The surface this antibody covers is mostly helical, a patch of leucines and isoleucines bordered by charged side chains and a few loop residues. It belongs to an antitoxin VbhA family protein from Xanthomonas.

The target sequence: MNANALHAANSAADDRLPAPKTEDELRERIGELESSIAAGEWEGVTYTPAMRDVLKRYALGEIGWSQLGKEIAAGD

The starting antibody Fv, with its heavy and light variable domains: VH: EVQLQQSGAELVRAGSSVKMSCKASGYTFTKYVMNWVKQRPGQGLEWIGYINPGNGNAKYNEKFKGKTTLTVDKSSSTAYMQLRSLTSEDSAVYFCARSEDWIFDGVLAYWGQGTTLTVSS VL: DISMTQGTSSLSARLGDRVTISCRASQDITDDLNWYQQKPDGTVSLLIYYAAILRSGVPSRFSGSGSGTDYSLTISTLEQEDIATYFCQQAYDTPWTFGGGTKLEIK

Predicted starting complex, target first:
Amino acid sequence: MNANALHAANSAADDRLPAPKTEDELRERIGELESSIAAGEWEGVTYTPAMRDVLKRYALGEIGWSQLGKEIAAGD
Amino acid sequence: EVQLQQSGAELVRAGSSVKMSCKASGYTFTKYVMNWVKQRPGQGLEWIGYINPGNGNAKYNEKFKGKTTLTVDKSSSTAYMQLRSLTSEDSAVYFCARSEDWIFDGVLAYWGQGTTLTVSS
Amino acid sequence: DISMTQGTSSLSARLGDRVTISCRASQDITDDLNWYQQKPDGTVSLLIYYAAILRSGVPSRFSGSGSGTDYSLTISTLEQEDIATYFCQQAYDTPWTFGGGTKLEIK
């Protein structure tokens, strides 16, 4: 998981999703995160309030997948 | 369908305690925090606190710390709020409200119908 | 604590009017602003969260806008069923806090 987040960092493009306009868009993104968690893709991550905030910012389009990966790899 | 069914209206004497309930159905009870909100006529809405049903940990608005105790019973999917040392200032409608999602714990997506508490002197 | 101010406590409008209800936070809350409707029977419902995300099942005549400290709820075409009190609420930091409410009446 942490290695994948670091490899994603070589992308220079803004990879933020658009800000969601509807609850359906937001829930789809949350479902994808839940699937990643259930699949063990982020093994070793501690889900603190700070980590939940990182996931929230991704779902809201405030950070992209690359930045999400960096912040997950950094711990809290 | 998410539903939050609150216990019935209460008429209690000042100085006593009351415990009200919020029975949840239609979702995984332990996945979402349960909030409690007070509404007095003309004073709007005040957040009392929330409880994480998965671990029983509560966070309180400092204003209500010492006045309230939040608990859950996981086996019946029921959240409880106890108010102690009741005064007329505690006369209000009390709502339970479930968060929108596990990462959006301050978004109160589903509300119970409210429990009216009247404190008599 | 973050205080939330709704500058208008009561507002009258006609059916079909465009209605805007404002809300101001005492600090930047980074769009972490929700809108609730309380019907006359006491029933409370979430309409909008994170400033502009429309809750599933809420009519599209409702919309939210704003940023920083200043936020608005708009009803594009007022209907009879929209008679209610509307509350804003910040979810940026605990304790969660609400505006004082805006009671919407139809003339």

All structures and binding outcomes here are computed, not measured. Numbering runs sequentially along each chain, and antibody residues are marked heavy or light.

At the start, heavy W102, I103 and F104 in CDR-H3 lie against the target's helices, while light CDR-L2 covers target P20 to E23. Each candidate is made from the best design so far, the reference, and its mutations carry forward only if it replaces that reference.

Candidate 1 changes I to V at heavy position 103 and A to D at light position 91, for a large predicted gain. The alanine only grazes target K56, whereas the aspartate gives it a salt bridge and a backbone hydrogen bond. The valine keeps isoleucine's contacts with target I30 and K56 and adds L55, while heavy D105 picks up a salt bridge to target R52. Charge pairing is a plausible explanation, though the two mutations cannot be separated. This becomes the reference.

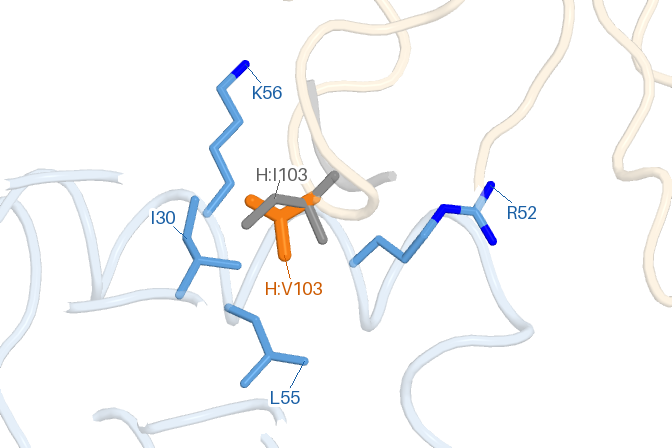
I to V at heavy position 103, with the old side chain gray, the new one orange, and target I30, R52, L55 and K56 blue. In every panel, a dashed line is a polar contact in that particular model; a bond that most other predictions lack is treated as absent in the text.

Candidate 2 combines V to I at heavy position 103, D to M at heavy position 105 and D to H at light position 32. It comes out ahead in the prediction. The restored isoleucine adds contact with target R52, and methionine trades the salt bridge to that arginine for packing that extends to target P49. Light D32 pairs with target K56 but sits near negative E62; histidine hydrogen-bonds to both, which may better suit a spot of mixed charge. All three mutations enter the reference.

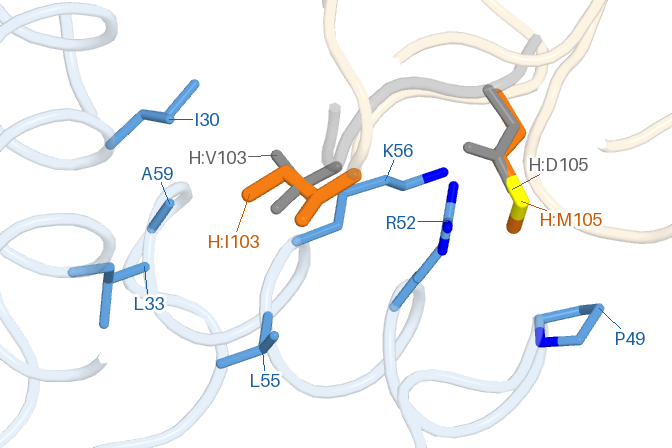
V to I at heavy position 103 and D to M at heavy position 105, near target I30, P49, R52 and K56.

Candidate 3 has E to N at heavy position 100 and I to F at light position 53, and computed binding goes down sharply. Asparagine removes a negative charge near target E23 but forfeits the salt bridge to target R27. Phenylalanine gains target K21 and L26 while losing E23, and light Y49 loses its own contact with that leucine. Either mutation could be responsible.

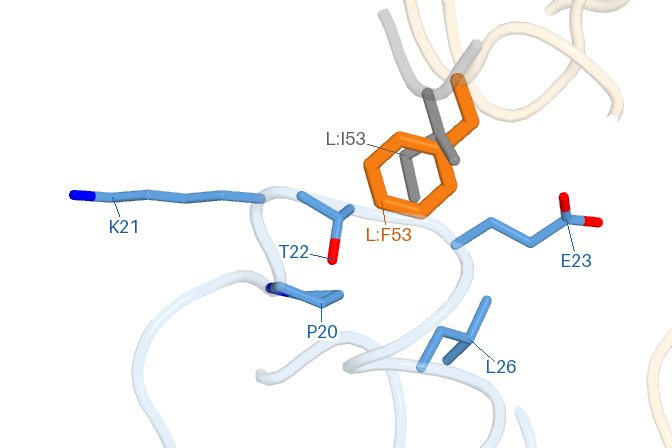
I to F at light position 53, beside target P20 to E23 and L26.

Candidate 4, with F to G at heavy position 104 and Y to H at light position 50, is predicted to bind far more weakly. No reliable binding arrangement emerges, so only the old contacts offer clues. The phenylalanine rests against target L26, I30, K56 and L60, packing that glycine cannot supply. The tyrosine touches target L60 and hydrogen-bonds to E62, which a shorter histidine might not reach.

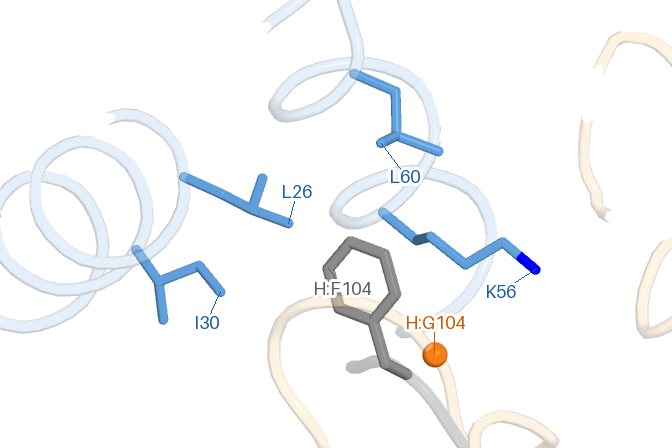
F to G at heavy position 104, overlaid on the reference pose with target L26, I30, K56 and L60.

Candidate 5 makes one mutation, I to Q at light position 53, and its predicted affinity is much lower. The antibody can no longer be placed with confidence. Isoleucine sits against target P20, T22 and E23, so this stretch, despite its polar groups, seems to prefer a compact hydrophobic partner to a flexible amide.

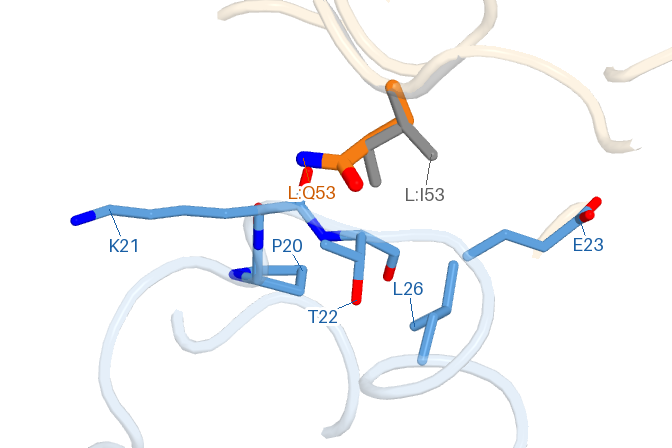
I to Q at light position 53, overlaid on the reference pose beside target P20 to E23.

Candidate 6 brings E to L at heavy position 100, I to N at light position 53 and D to Y at light position 91. The result is a large predicted loss, with no trustworthy pose. The acids that pair with target R27 and K56 are both gone, and the side chain facing target P20 turns polar. Each is a plausible cost.

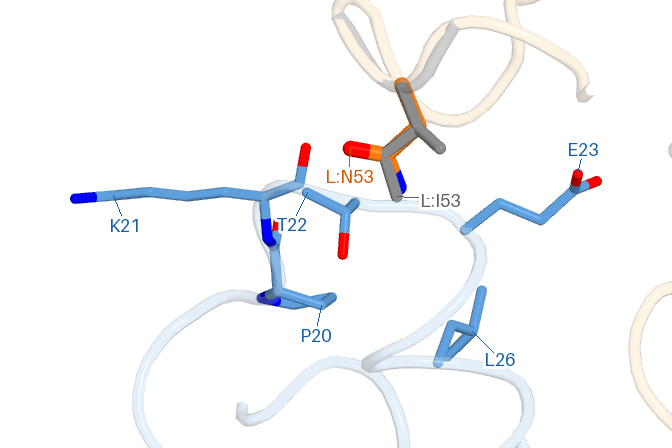
I to N at light position 53, superimposed on the reference pose near target P20, T22 and E23.

Candidate 7 carries N to R at heavy position 52, Y to T at light position 49 and L to A at light position 54. It comes out far behind in the prediction, and its placement is uncertain. Heavy N52 and light L54 hardly meet the target, but light Y49, a framework residue, hydrogen-bonds to target E23 and lies against E23 and L26. Threonine is probably too short for that job, and the new arginine may repel target R52.

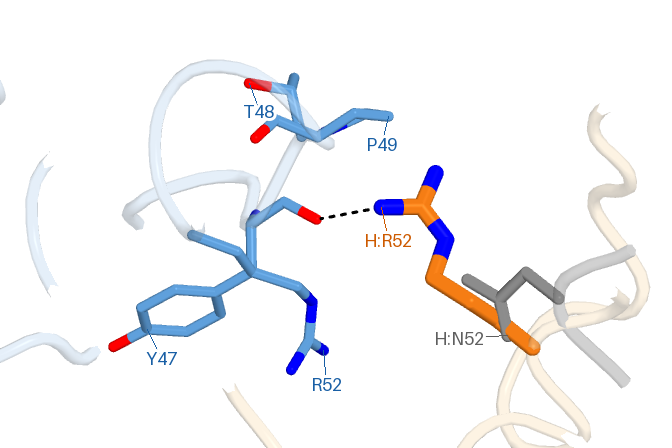
N to R at heavy position 52, with target Y47, T48, P49 and R52.

Candidate 8 changes Y to K at heavy position 50, I to V at heavy position 103 and L to K at light position 54. Computed binding goes down steeply, leaving no dependable model of the complex. The lysines replace residues that merely brush target P49 and E23, and valine at heavy 103 already features in an earlier reference. The old contacts do not explain a loss this large.

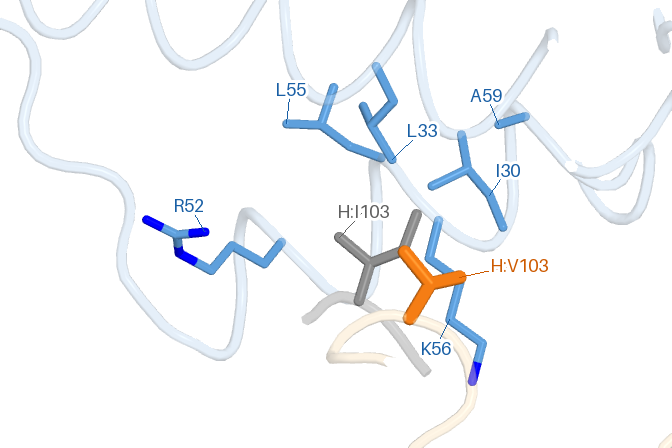
I to V at heavy position 103, among target I30, R52, L55 and K56.

Candidate 9 makes three heavy mutations: N to D at position 52, D to S at position 101 and W to I at position 102. Predicted affinity is about the same. The new aspartate forms a salt bridge with target R52, and serine stays against target I30 while removing a negative charge near E34. However, isoleucine lacks tryptophan's reach to target I37, Y47 and L55, and heavy I103 loses target I30. Gains and losses may cancel, and the reference stays.

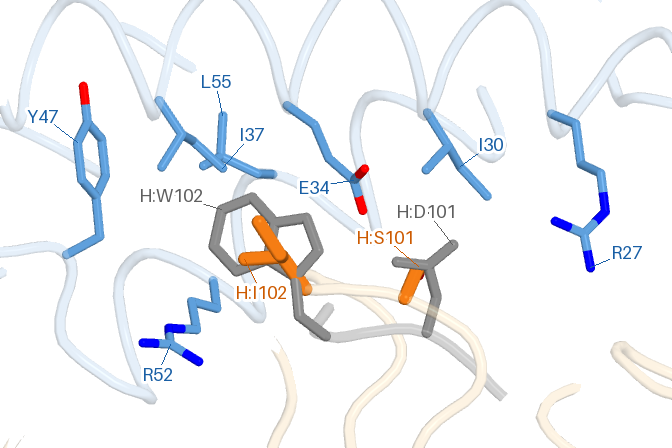
W to I at heavy position 102 and D to S at heavy position 101, with target I30, E34, I37 and R52.

Candidate 10 pairs Y to F at light position 50 with R to N at light position 55, and is predicted to bind much more weakly. Without the hydroxyl, light 50 loses its hydrogen bond to target E62 and lies against K56, R57 and L60. Light 55 only skims target E23 in either form. The whole pose moves, and heavy W102 gains other contacts but loses its hydrogen bond to target E34 and its packing against I37. That rearrangement may matter more than any one bond.

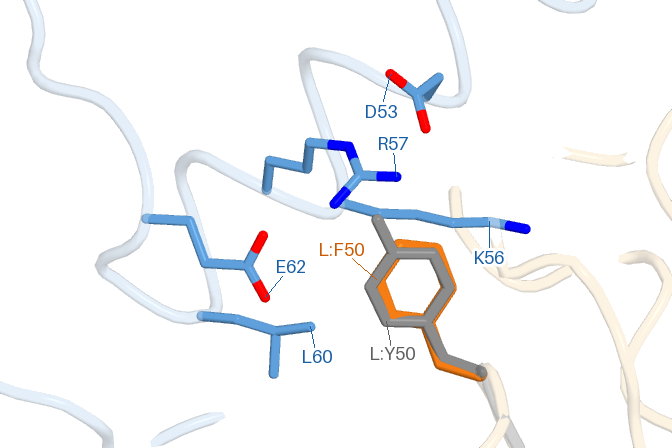
Y to F at light position 50, with the reference antibody laid onto the new pose near target K56, R57, L60 and E62.

Candidate 11 changes T to S at light position 30, and computed binding holds about level. Both side chains make only glancing contact with target E62, so the missing methyl group probably has little to do. The mutation is not kept.

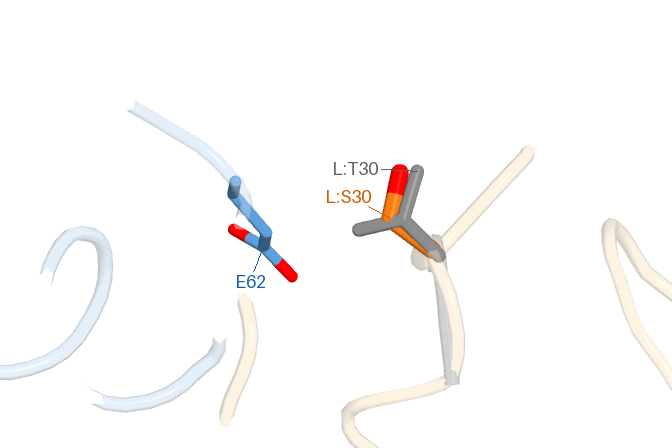
T to S at light position 30, beside target E62.

Candidate 12 combines D to S at heavy position 101 with T to S at light position 30, for a predicted loss. Light 30 remains peripheral and its mutation is neutral alone, which points to heavy 101. There, serine removes the like charge near target E34 but also most of the contact with I30. In candidate 9, among different neighbours, serine keeps that contact with no net loss, suggesting that packing matters more here than charge.

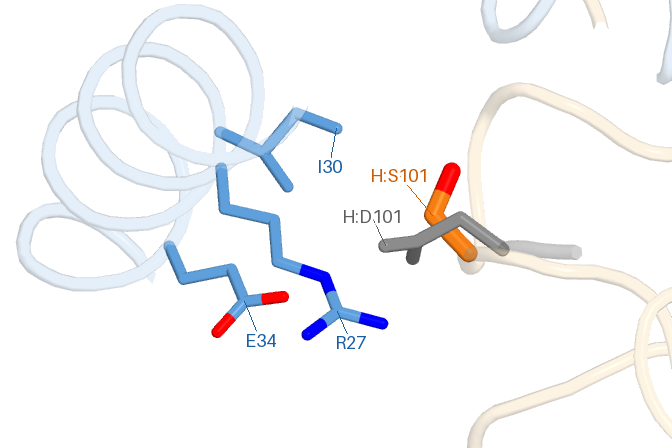
D to S at heavy position 101, with target R27, I30 and E34.

Candidate 13 changes F to L at heavy position 104 and is predicted to bind more tightly. Leucine keeps target I30 and K56 but gives up L26 and L60. Elsewhere, light Y50 gains target P20 and light Y49 loses target L26. These contacts do not readily explain the gain; perhaps a smaller hydrophobic side chain fits more comfortably between the helices. This becomes the reference.

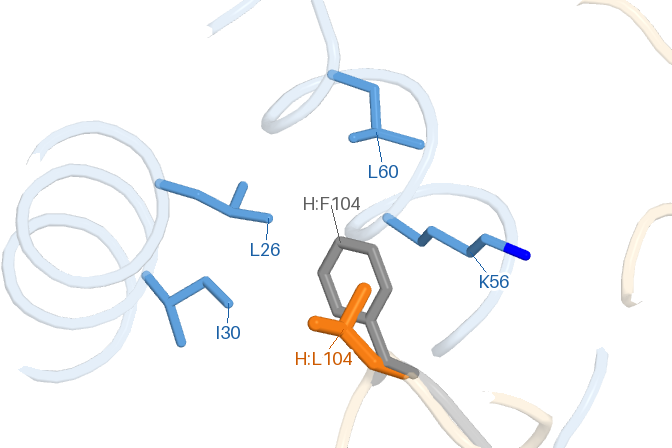
F to L at heavy position 104, with target L26, I30, K56 and L60.

Candidate 14 has I to E at heavy position 103 and I to Y at light position 53. Predicted affinity is far lower, and no convincing pose appears. Heavy I103 nestles among target I30, R52, L55 and K56, where burying a carboxylate could be costly despite the nearby positive charges. Tyrosine may also be too bulky for isoleucine's place beside target P20 and T22.

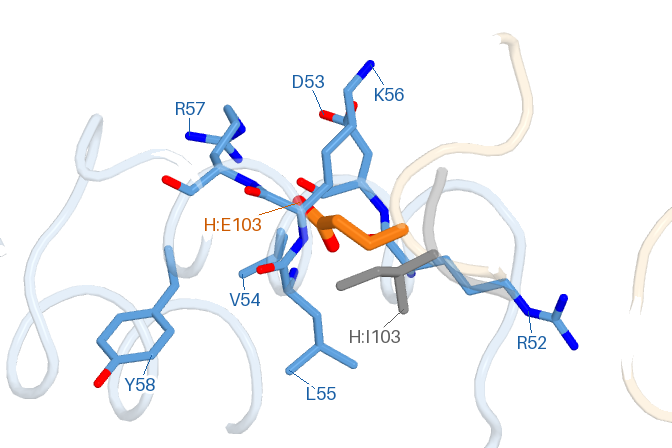
I to E at heavy position 103, overlaid on the reference pose along target R52 to Y58.

Candidate 15 combines I to L at heavy position 103, L to K at heavy position 104 and D to V at light position 91. It comes out far behind in the prediction, with its binding geometry unresolved. Valine cannot keep the salt bridge to target K56, and lysine puts a positive charge where leucine meets target I30 and K56. Both look unfavourable, while the effect of reshaping heavy 103 is unknown.

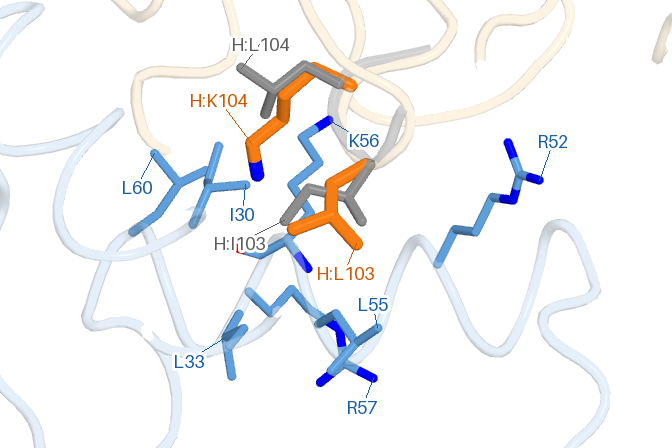
I to L at heavy position 103 and L to K at heavy position 104, overlaid on the reference pose near target I30, L55 and K56.

The best design overall is candidate 13, a large predicted gain over the start with a confidently modelled interface. Its new residues are heavy L104 and M105 and light H32 and D91.

Its sequence: VH: EVQLQQSGAELVRAGSSVKMSCKASGYTFTKYVMNWVKQRPGQGLEWIGYINPGNGNAKYNEKFKGKTTLTVDKSSSTAYMQLRSLTSEDSAVYFCARSEDWILMGVLAYWGQGTTLTVSS VL: DISMTQGTSSLSARLGDRVTISCRASQDITDHLNWYQQKPDGTVSLLIYYAAILRSGVPSRFSGSGSGTDYSLTISTLEQEDIATYFCQQDYDTPWTFGGGTKLEIK

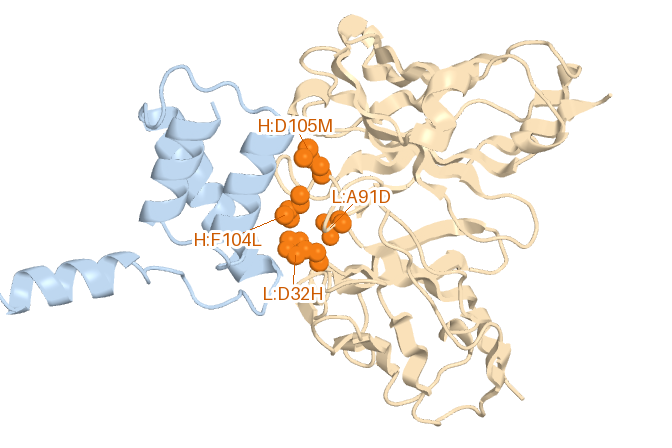
The final complex, with the target pale blue, the antibody pale orange and side chains that differ from the start as orange spheres.

Against this target, the predictions favor a hydrophobic CDR-H3 surrounded by matched polar partners. Heavy W102 spans target E34, I37, Y47, R52 and L55, heavy I103 and L104 cover target I30 and K56, and heavy M105 reaches target P49. At heavy 104, leucine is preferred to phenylalanine. Light 53 appears to need a compact hydrophobic side chain against target P20 and T22, flanked by the tyrosines at light 49 and 50.

Around that core, the favored design offers target K56 an acid at light 91, bridges target K56 and E62 with light H32, and pairs heavy E100 and K31 with target R27 and E34, respectively. The predictions discourage a polar residue at light 53 and losing the packing at heavy 101. They also weigh against charges at heavy 103 or 104, glycine at heavy 104, aromatics at light 53, and replacing light Y49, Y50 or D91 or heavy E100, although those warnings all come from mutations made in combination.